Student: A phenylalanine stands out in this largely helical site on the Toprim domain of the recombination protein RecR from Gloeothece citriformis.

The target sequence is: QTLCVVADSRDVIALEKTREYQGKYHVLGGVISPMDGIGPEQLNISPLVRRVSQHQIKEVILAISPSVEGETTTLYVGQLLKPFTKVTRIAFGLP

The starting nanobody is: QVQLVETGGGLVQAGGSLRLSCAASGNIDDIGITGWFRQAPGKQRELVAAIRSGGGLRYADSVKGRFTISRDNTKGSVYLQMNSLKPEDTAVYYCAALAIEPGDKLRLYWGRGTQVTVSS

The two are predicted to dock like this:
Amino acid sequence: QTLCVVADSRDVIALEKTREYQGKYHVLGGVISPMDGIGPEQLNISPLVRRVSQHQIKEVILAISPSVEGETTTLYVGQLLKPFTKVTRIAFGLP
Amino acid sequence: QVQLVETGGGLVQAGGSLRLSCAASGNIDDIGITGWFRQAPGKQRELVAAIRSGGGLRYADSVKGRFTISRDNTKGSVYLQMNSLKPEDTAVYYCAALAIEPGDKLRLYWGRGTQVTVSS
């Protein structure tokens, strides 16, 4: 049971087209962006933690674009989950 | 303010048993995942066992079959029963919890640790 975390529902479509991932997705609804006033509480990060806590999720794959805000979001989610579960990162943006 | 307090550490002979307890104090809305970690001198801290609020368990390979993590839902305490202890289990053991606080705020808490020493 593996969960692939993306910022936007359109990223699900892109990753499905690669046909390299067969698991389920979690859509955050954006990225942490202080300039836009978007903090972690406004994204689906708490729901992600609940989902990992309530289900048998053995691996969380972070597939967030490597913008400044995307890296911030990846680091934030990673620092919370890595101590307790396997967290890996997919090379987003490569065909 | 949330604090995690570990108890139950000490000196034990090889082959013996210890039970570690982790209690959370303070104002927590929900604890999603609790884990036990250990750090021996000169080594990196490693996960020993974790328990999720939905009941899922994870163990390090080196302790599987010897250690059991459990939760007392009445008290909210998390335990690590350590059986068949070996000298290589000697370490400071830490409790950590990923908590979901009011307002969907996520916090990772660490206890101060408790020493476990296994003599040969």
């Amino acid at each position: 049971q593996t969960l692939c975390v993306v910022a936007d529902s359109r990223d699900v479509i892109a990753l499905e087209k690669t046909r390299e991932y067969q698991g389920k997705y979690h859509v955050l609804g954006g990225v942490i962006s202080p300039m836009d006033g978007i903090g972690p509480e406004q994204l689906n990060i708490s729901p992600l933690v609940r989902r990992v806590s309530q289900h048998q999720i053995k691996e969380v794959i972070l597939a967030i674009s490597p913008s400044v805000e995307g890296e911030t979001t990846t680091l934030y989610v990673g620092q919370l989950l890595k101590p307790f579960t396997k967290v890996t990162r997919i090379a987003f943006g490569l065909p | 303010q949330v604090q995690l307090v570990e108890t139950g550490g000490g000196l034990v002979q090889a082959g013996g048993s210890l039970r570690l307890s982790c209690a959370a104090s303070g104002n927590i809305d929900d604890i999603g995942i609790t884990g036990w970690f250990r750090q021996a001198p000169g080594k990196q801290r490693e996960l020993v066992a974790a328990i999720r609020s939905g009941g899922g368990l994870r163990y390090a390979d080196s302790v599987k079959g010897r250690f059991t993590i459990s939760r007392d839902n009445t008290k909210g305490s998390v335990y690590l029963q350590m059986n068949s202890l070996k000298p290589e289990d000697t370490a400071v053991y830490y409790c950590a919890a990923l908590a979901i606080e009011p307002g969907d705020k996520l916090r990772l808490y660490w206890g101060r640790g408790t020493q476990v020493t296994v003599s040969s």

How do they meet?

Tutor: All structures and effects here are predicted, and none rests on a binding measurement. Numbering runs sequentially along each chain, without an antibody scheme. That phenylalanine, target Phe84, is surrounded by binder Ile33, Phe37, Ala96, Leu98 and Leu108. CDR3 also covers target Ser46, Val49 and Leu80, while CDR2 hydrogen-bonds around the helix end at target Ser53.

Student: What happens with valine in place of binder Arg52?

Tutor: This CDR2 arginine hydrogen-bonds to the backbone of target Val52, His55 and Ile57 and rests against target Ser53. The mutation is predicted to impair binding, so the starting design remains the incumbent, the best so far. Valine keeps only the Ser53 contact, and neighbouring CDR2 hydrogen bonds disappear too, suggesting that the loop sits less well.

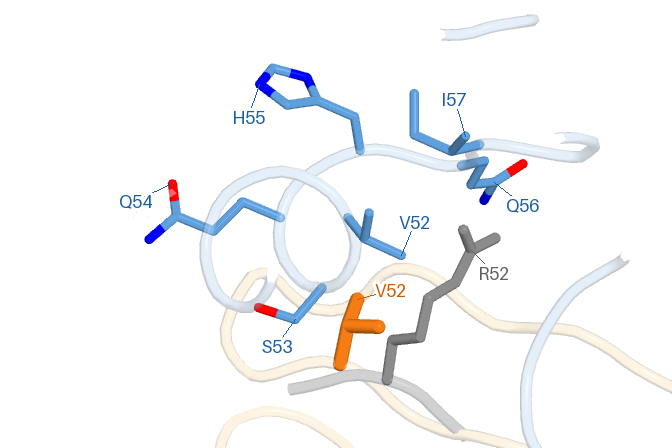
Valine (orange) in place of binder Arg52 (gray), with target Val52 through Ile57 in blue. In every panel, a dashed line is a polar contact in that particular model; only those that persist from model to model count as bonds in the text.

Student: What about glutamine in place of binder Gly32, with proline in place of Leu106?

Tutor: In CDR1, the Gly32 backbone bonds to target Ser53; in CDR3, Leu106 touches target Ile45, Ser46, Val49 and Leu80. This design ranks higher and becomes the incumbent. Glutamine reaches Val49 and hydrogen-bonds to Ser53, while proline keeps the Leu80 contact. Fuller coverage of the helix may outweigh the lost leucine contacts, but neither mutation can be credited separately.

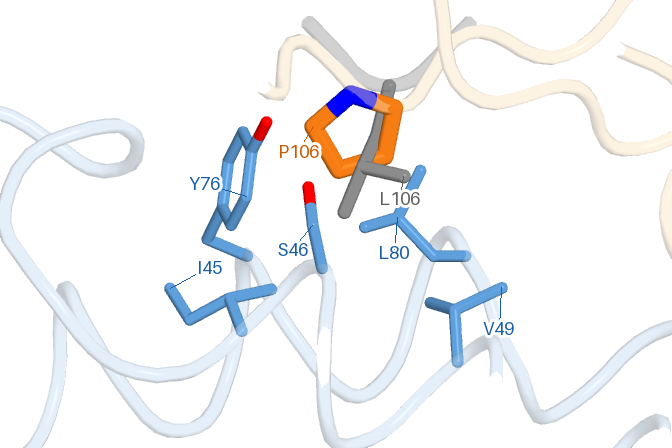
Proline in place of binder Leu106, with target Ile45, Ser46, Val49, Tyr76 and Leu80.

Student: And proline in place of binder Ile33, with threonine in place of Pro106?

Tutor: Ile33, in CDR1, lies against target Ser53 and Phe84, and Pro106 against Leu80. Predicted affinity decreases sharply, and both mutations are dropped. The model cannot place this design reliably, so its contacts are unknown. Proline may distort CDR1, though threonine could share the blame.

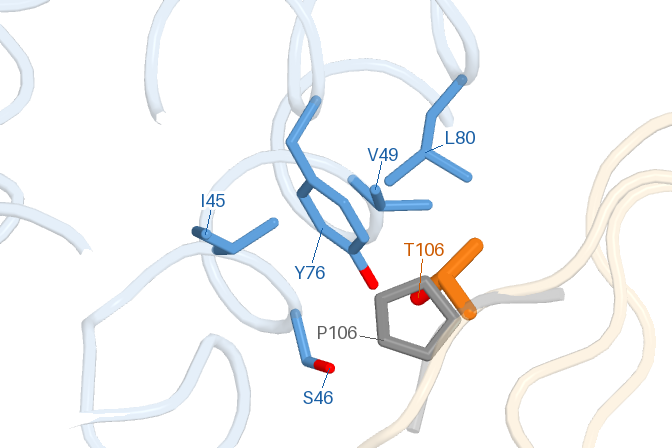
Threonine in place of binder Pro106, overlaid on the earlier design's pose, with target Ser46, Val49 and Leu80.

Student: What does valine in place of binder Ile33 do?

Tutor: It trims a carbon from the side chain touching target Ser53 and Phe84. The design ranks far lower and is set aside. Valine still meets Phe84 but leaves Ser53, and binder Gln32 and Arg52 lose hydrogen bonds. Isoleucine's shape perhaps helps position those residues.

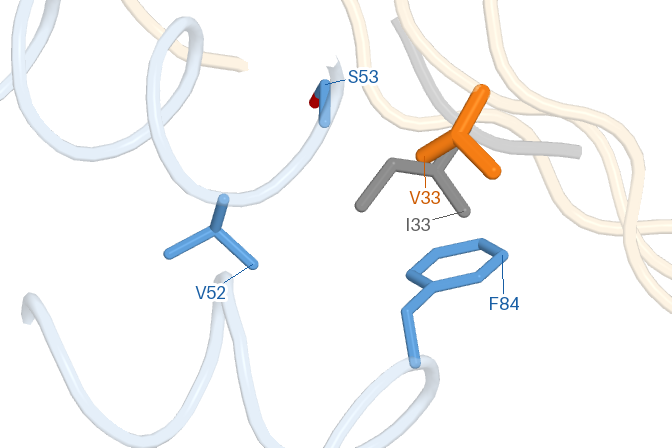
Valine in place of binder Ile33, with target Val52, Ser53 and Phe84.

Student: Suppose valine in place of binder Ile33 comes with aspartate in place of Gly56?

Tutor: Ile33 has those same contacts, and Gly56, in CDR2, only grazes target Gln56. Predicted binding is reduced, so the incumbent stays. Aspartate is just as marginal at the interface, valine touches only Phe84, and hydrogen bonds to target Ser53 and Gln54 are lost. The contacts do not explain why the drop is smaller than with valine alone.

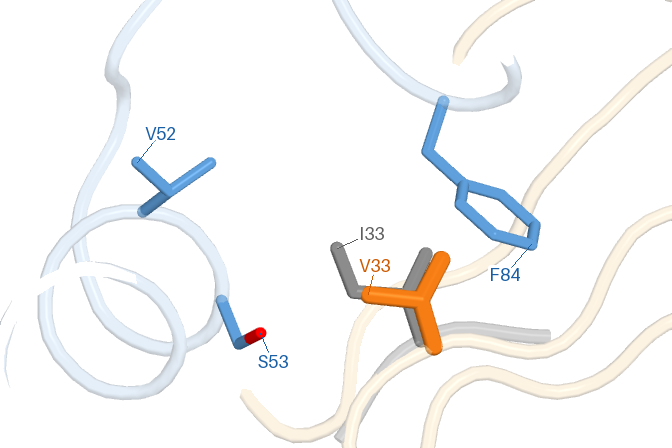
Valine in place of binder Ile33, beside target Val52, Ser53 and Phe84.

Student: How about tryptophan in place of binder Gln32 and histidine in place of Arg58?

Tutor: Gln32 touches target Val49 and bonds to Ser53, while Arg58, in CDR2, leans on target Thr85. The pair is inferior by the score and is not kept. Tryptophan spreads over target Val49, Arg50, Ser53 and Gln54 without glutamine's hydrogen bond, and histidine finds no lasting partner. Either loss might outweigh the broader coverage.

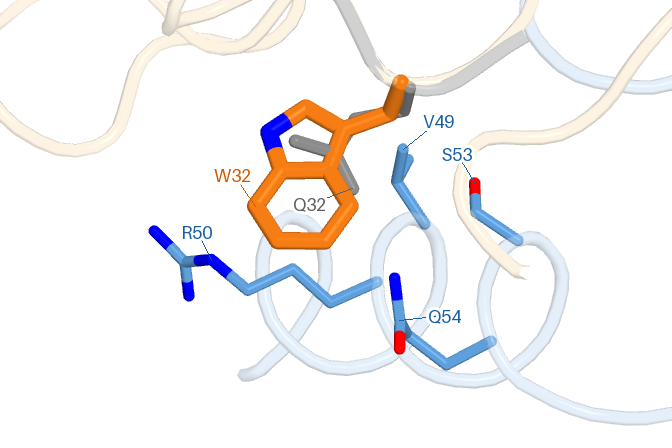
Tryptophan in place of binder Gln32, with target Val49, Arg50, Ser53 and Gln54.

Student: What follows from threonine in place of binder Ile28 and arginine in place of Lys105?

Tutor: Ile28, in CDR1, has no consistent target contact, and Lys105, in CDR3, merely brushes target Ser46. Predicted affinity increases, and both mutations are carried forward. Thr28 stays off the interface, but Arg105 forms a salt bridge with target Glu41, and binder Asp30 gains one with target Arg50. Charge pairing might help, as might a shift in CDR1; this design cannot separate them.

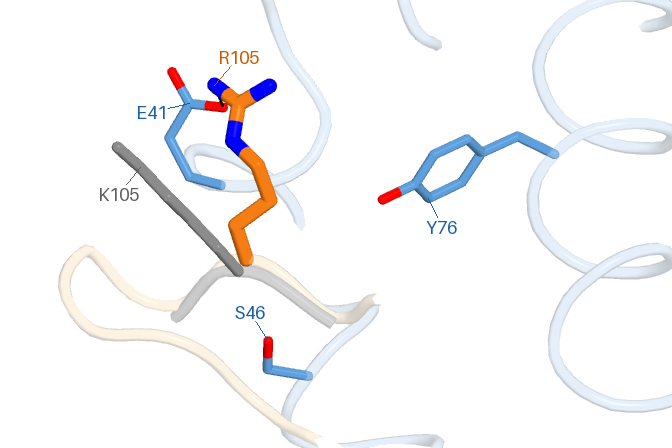
Arginine in place of binder Lys105, with target Glu41, Ser46 and Tyr76.

Student: And valine in place of binder Ile33, with methionine in place of Ile100?

Tutor: Ile33 now touches only target Phe84, while Ile100, in CDR3, covers target Ser46, Val49 and Arg50. The design ranks lower, leaving the incumbent in place. Both replacements keep those partners, yet hydrogen bonds to target Ser53 and Gln54 vanish elsewhere. That resembles the earlier valine designs, so methionine's own effect is uncertain.

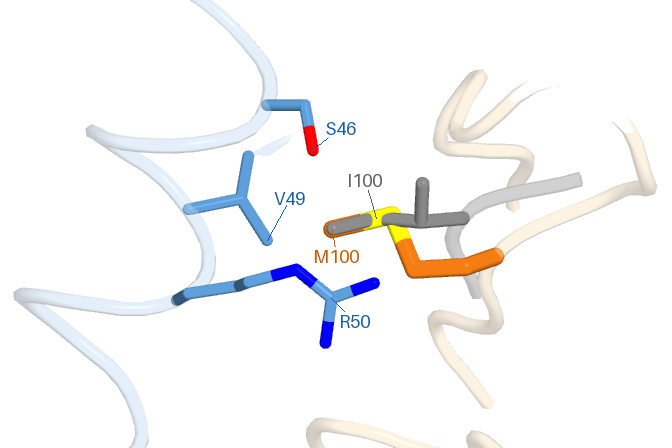
Methionine in place of binder Ile100, with target Ser46, Val49 and Arg50.

Student: What about aspartate in place of binder Ile100?

Tutor: That puts a charge where isoleucine meets target Ser46, Val49 and Arg50. It is predicted to impair binding, so isoleucine stays. Aspartate hydrogen-bonds to Ser46 and forms a salt bridge with Arg50, but abandons Val49, while binder Asp30 loses its own bridge to Arg50. The design probably just trades salt bridges while sacrificing nonpolar contact.

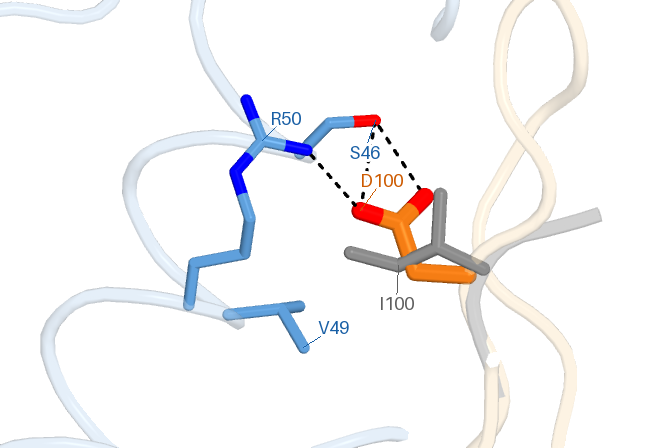
Aspartate in place of binder Ile100, with target Ser46, Val49 and Arg50.

Student: How does tyrosine in place of binder Ile100 fare with alanine in place of Leu108?

Tutor: Ile100 covers that same patch, and Leu108, also in CDR3, touches target Phe84. Predicted binding is greatly reduced, and the pair is discarded. No dependable arrangement of the complex emerges. Tyrosine might crowd the helix, or alanine might leave Phe84 exposed, but both ideas are conjecture.

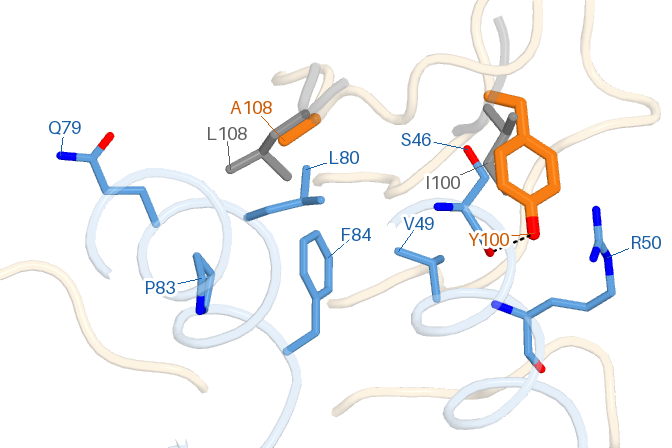
Tyrosine in place of binder Ile100 and alanine in place of Leu108, with target Val49, Arg50, Leu80 and Phe84.

Student: And leucine in place of binder Ile33, with tyrosine in place of Gly103?

Tutor: Ile33 contacts target Phe84, and Gly103, in CDR3, skims target Glu41. This design is inferior by the score, and the incumbent holds. Leucine still meets Phe84 and tyrosine hardly engages Glu41, while hydrogen bonds to target Thr85 and Ser46 are lost. Side-chain branching at position 33 may matter, although losing glycine's flexibility could also contribute.

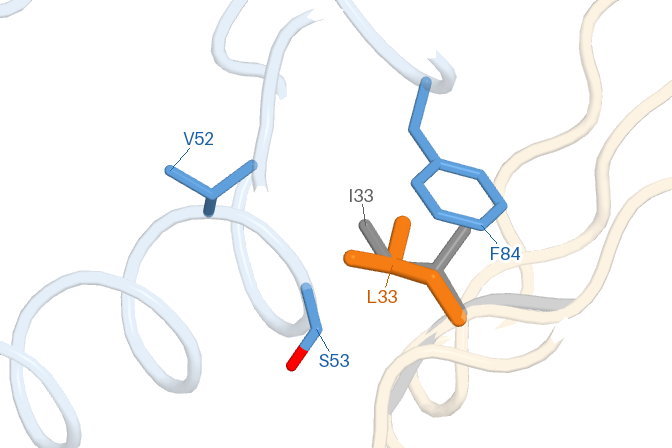
Leucine in place of binder Ile33, with target Val52, Ser53 and Phe84.

Student: What does isoleucine in place of binder Leu108 do?

Tutor: The leucine touches only target Phe84. The mutation is predicted to improve binding and joins the incumbent. Isoleucine reaches target Leu80 and Pro83 as well as Phe84. Branching nearer the backbone apparently fits this hydrophobic patch better, even though hydrogen bonds to target Ser46 and Tyr76 are lost elsewhere.

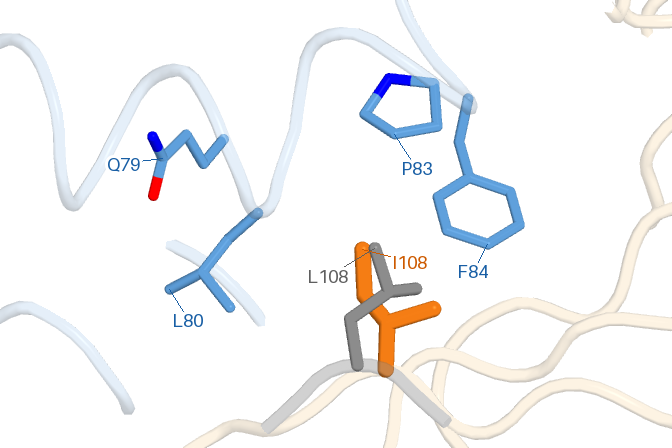
Isoleucine in place of binder Leu108, with target Gln79, Leu80, Pro83 and Phe84.

Student: What about glycine in place of the binder's Ser53?

Tutor: This CDR2 serine hydrogen-bonds to the target's Ser53 and Gln54. Predicted binding is essentially unchanged, so serine stays. Glycine bonds to target Ser53 through its backbone, which suggests that the hydroxyl and the bond to Gln54 add little.

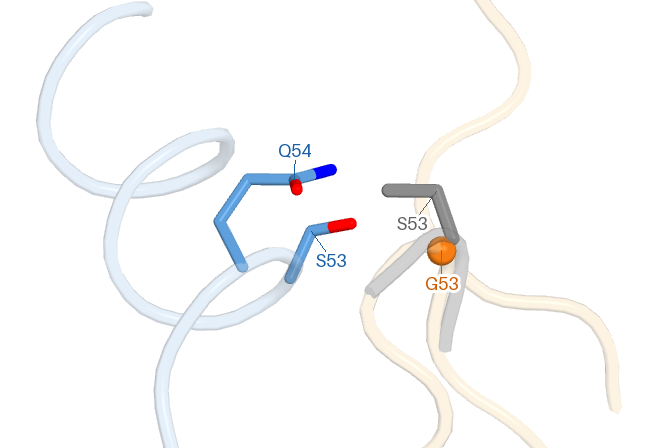
Glycine in place of binder Ser53, with target Ser53 and Gln54.

Student: And threonine in place of binder Arg52, with serine in place of Gly56?

Tutor: Arg52 now bonds to target Thr85 and the backbone of Val52, His55 and Ile57, and lies against Val52 and Ser53. Binder Gly56 has no stable contact. The design ranks about level, and the incumbent remains. Threonine touches target Ser53 and bonds to its backbone, while serine grazes target His55 and Gln56. A new salt bridge from binder Asp104 to target Arg50 may compensate, or arginine's bonds may be worth less than they appear.

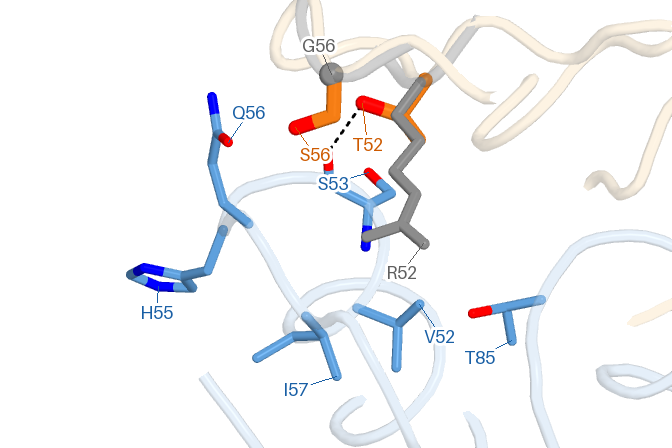
Threonine in place of binder Arg52 and serine in place of Gly56, with target Val52, Ser53, His55, Gln56, Ile57 and Thr85.

Student: What happens with lysine back in place of binder Arg105?

Tutor: Arg105 touches target Pro40 and pairs with Glu41. Predicted affinity holds about steady, and arginine is retained. Lysine only brushes target Ser46, so the salt bridge seems dispensable here. The earlier gain may therefore owe more to Thr28, though that mutation is never examined alone.

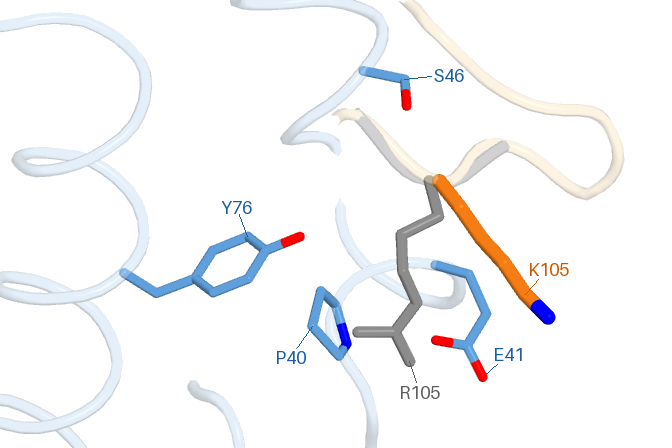
Lysine in place of binder Arg105, with target Pro40, Glu41, Ser46 and Tyr76.

Student: And phenylalanine in place of binder Arg52?

Tutor: Arginine has the same network around target Val52, Ser53, His55, Ile57 and Thr85. Predicted binding is practically unchanged, so the incumbent stands. Phenylalanine simply rests on target Ser53, implying that arginine's hydrogen bonds are not essential. Valine's earlier penalty may reflect the neighbouring bonds lost with it, or the different design it enters.

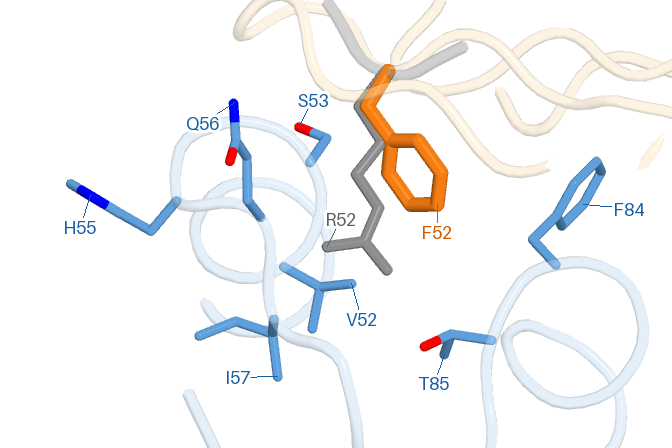
Phenylalanine in place of binder Arg52, with target Val52, Ser53, His55, Ile57, Phe84 and Thr85.

Student: Which design is best overall?

Tutor: The incumbent carrying Thr28, Gln32, Arg105, Pro106 and Ile108 ranks far higher than the start, and its interface is predicted with confidence.

Its sequence is: QVQLVETGGGLVQAGGSLRLSCAASGNTDDIQITGWFRQAPGKQRELVAAIRSGGGLRYADSVKGRFTISRDNTKGSVYLQMNSLKPEDTAVYYCAALAIEPGDRPRIYWGRGTQVTVSS

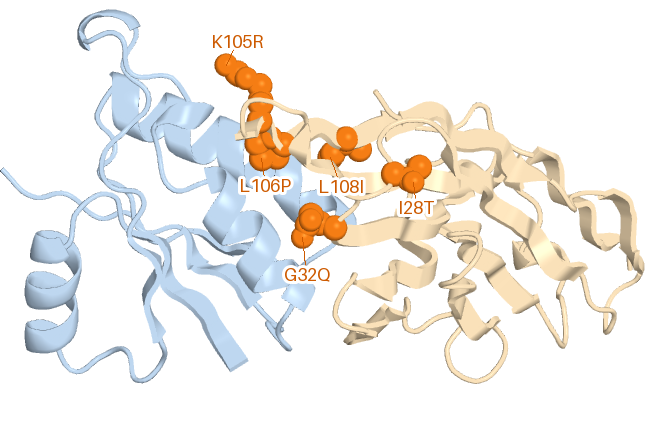
The whole final complex, with the target pale blue, the binder pale orange and side chains that differ from the start as orange spheres.

Student: So what does this target want from a binder?

Tutor: The predictions favor closely fitted hydrophobic side chains around target Leu80, Pro83 and Phe84, supplied by binder Ile33, Phe37, Leu98 and Ile108. Shape matters: isoleucine is preferred over valine at 33 and over leucine at 108. Along the target helix from Ser46 to Ser53, they favor nonpolar Ile100 on the binder, together with hydrogen-bonding Gln32 and compact Pro106, which are supported as a pair.

The polar rim is more forgiving. Binder position 52 accepts arginine, phenylalanine or, alongside Ser56, threonine; 53 accepts serine or glycine; and 105 accepts arginine or lysine. The predictions argue against valine at 33 or 52 and aspartate at 100, and strongly against combining Pro33 with Thr106 or Tyr100 with Ala108. Overall, they favor preserving the nonpolar fit around target Val49 and Phe84 over adding a salt bridge at its expense.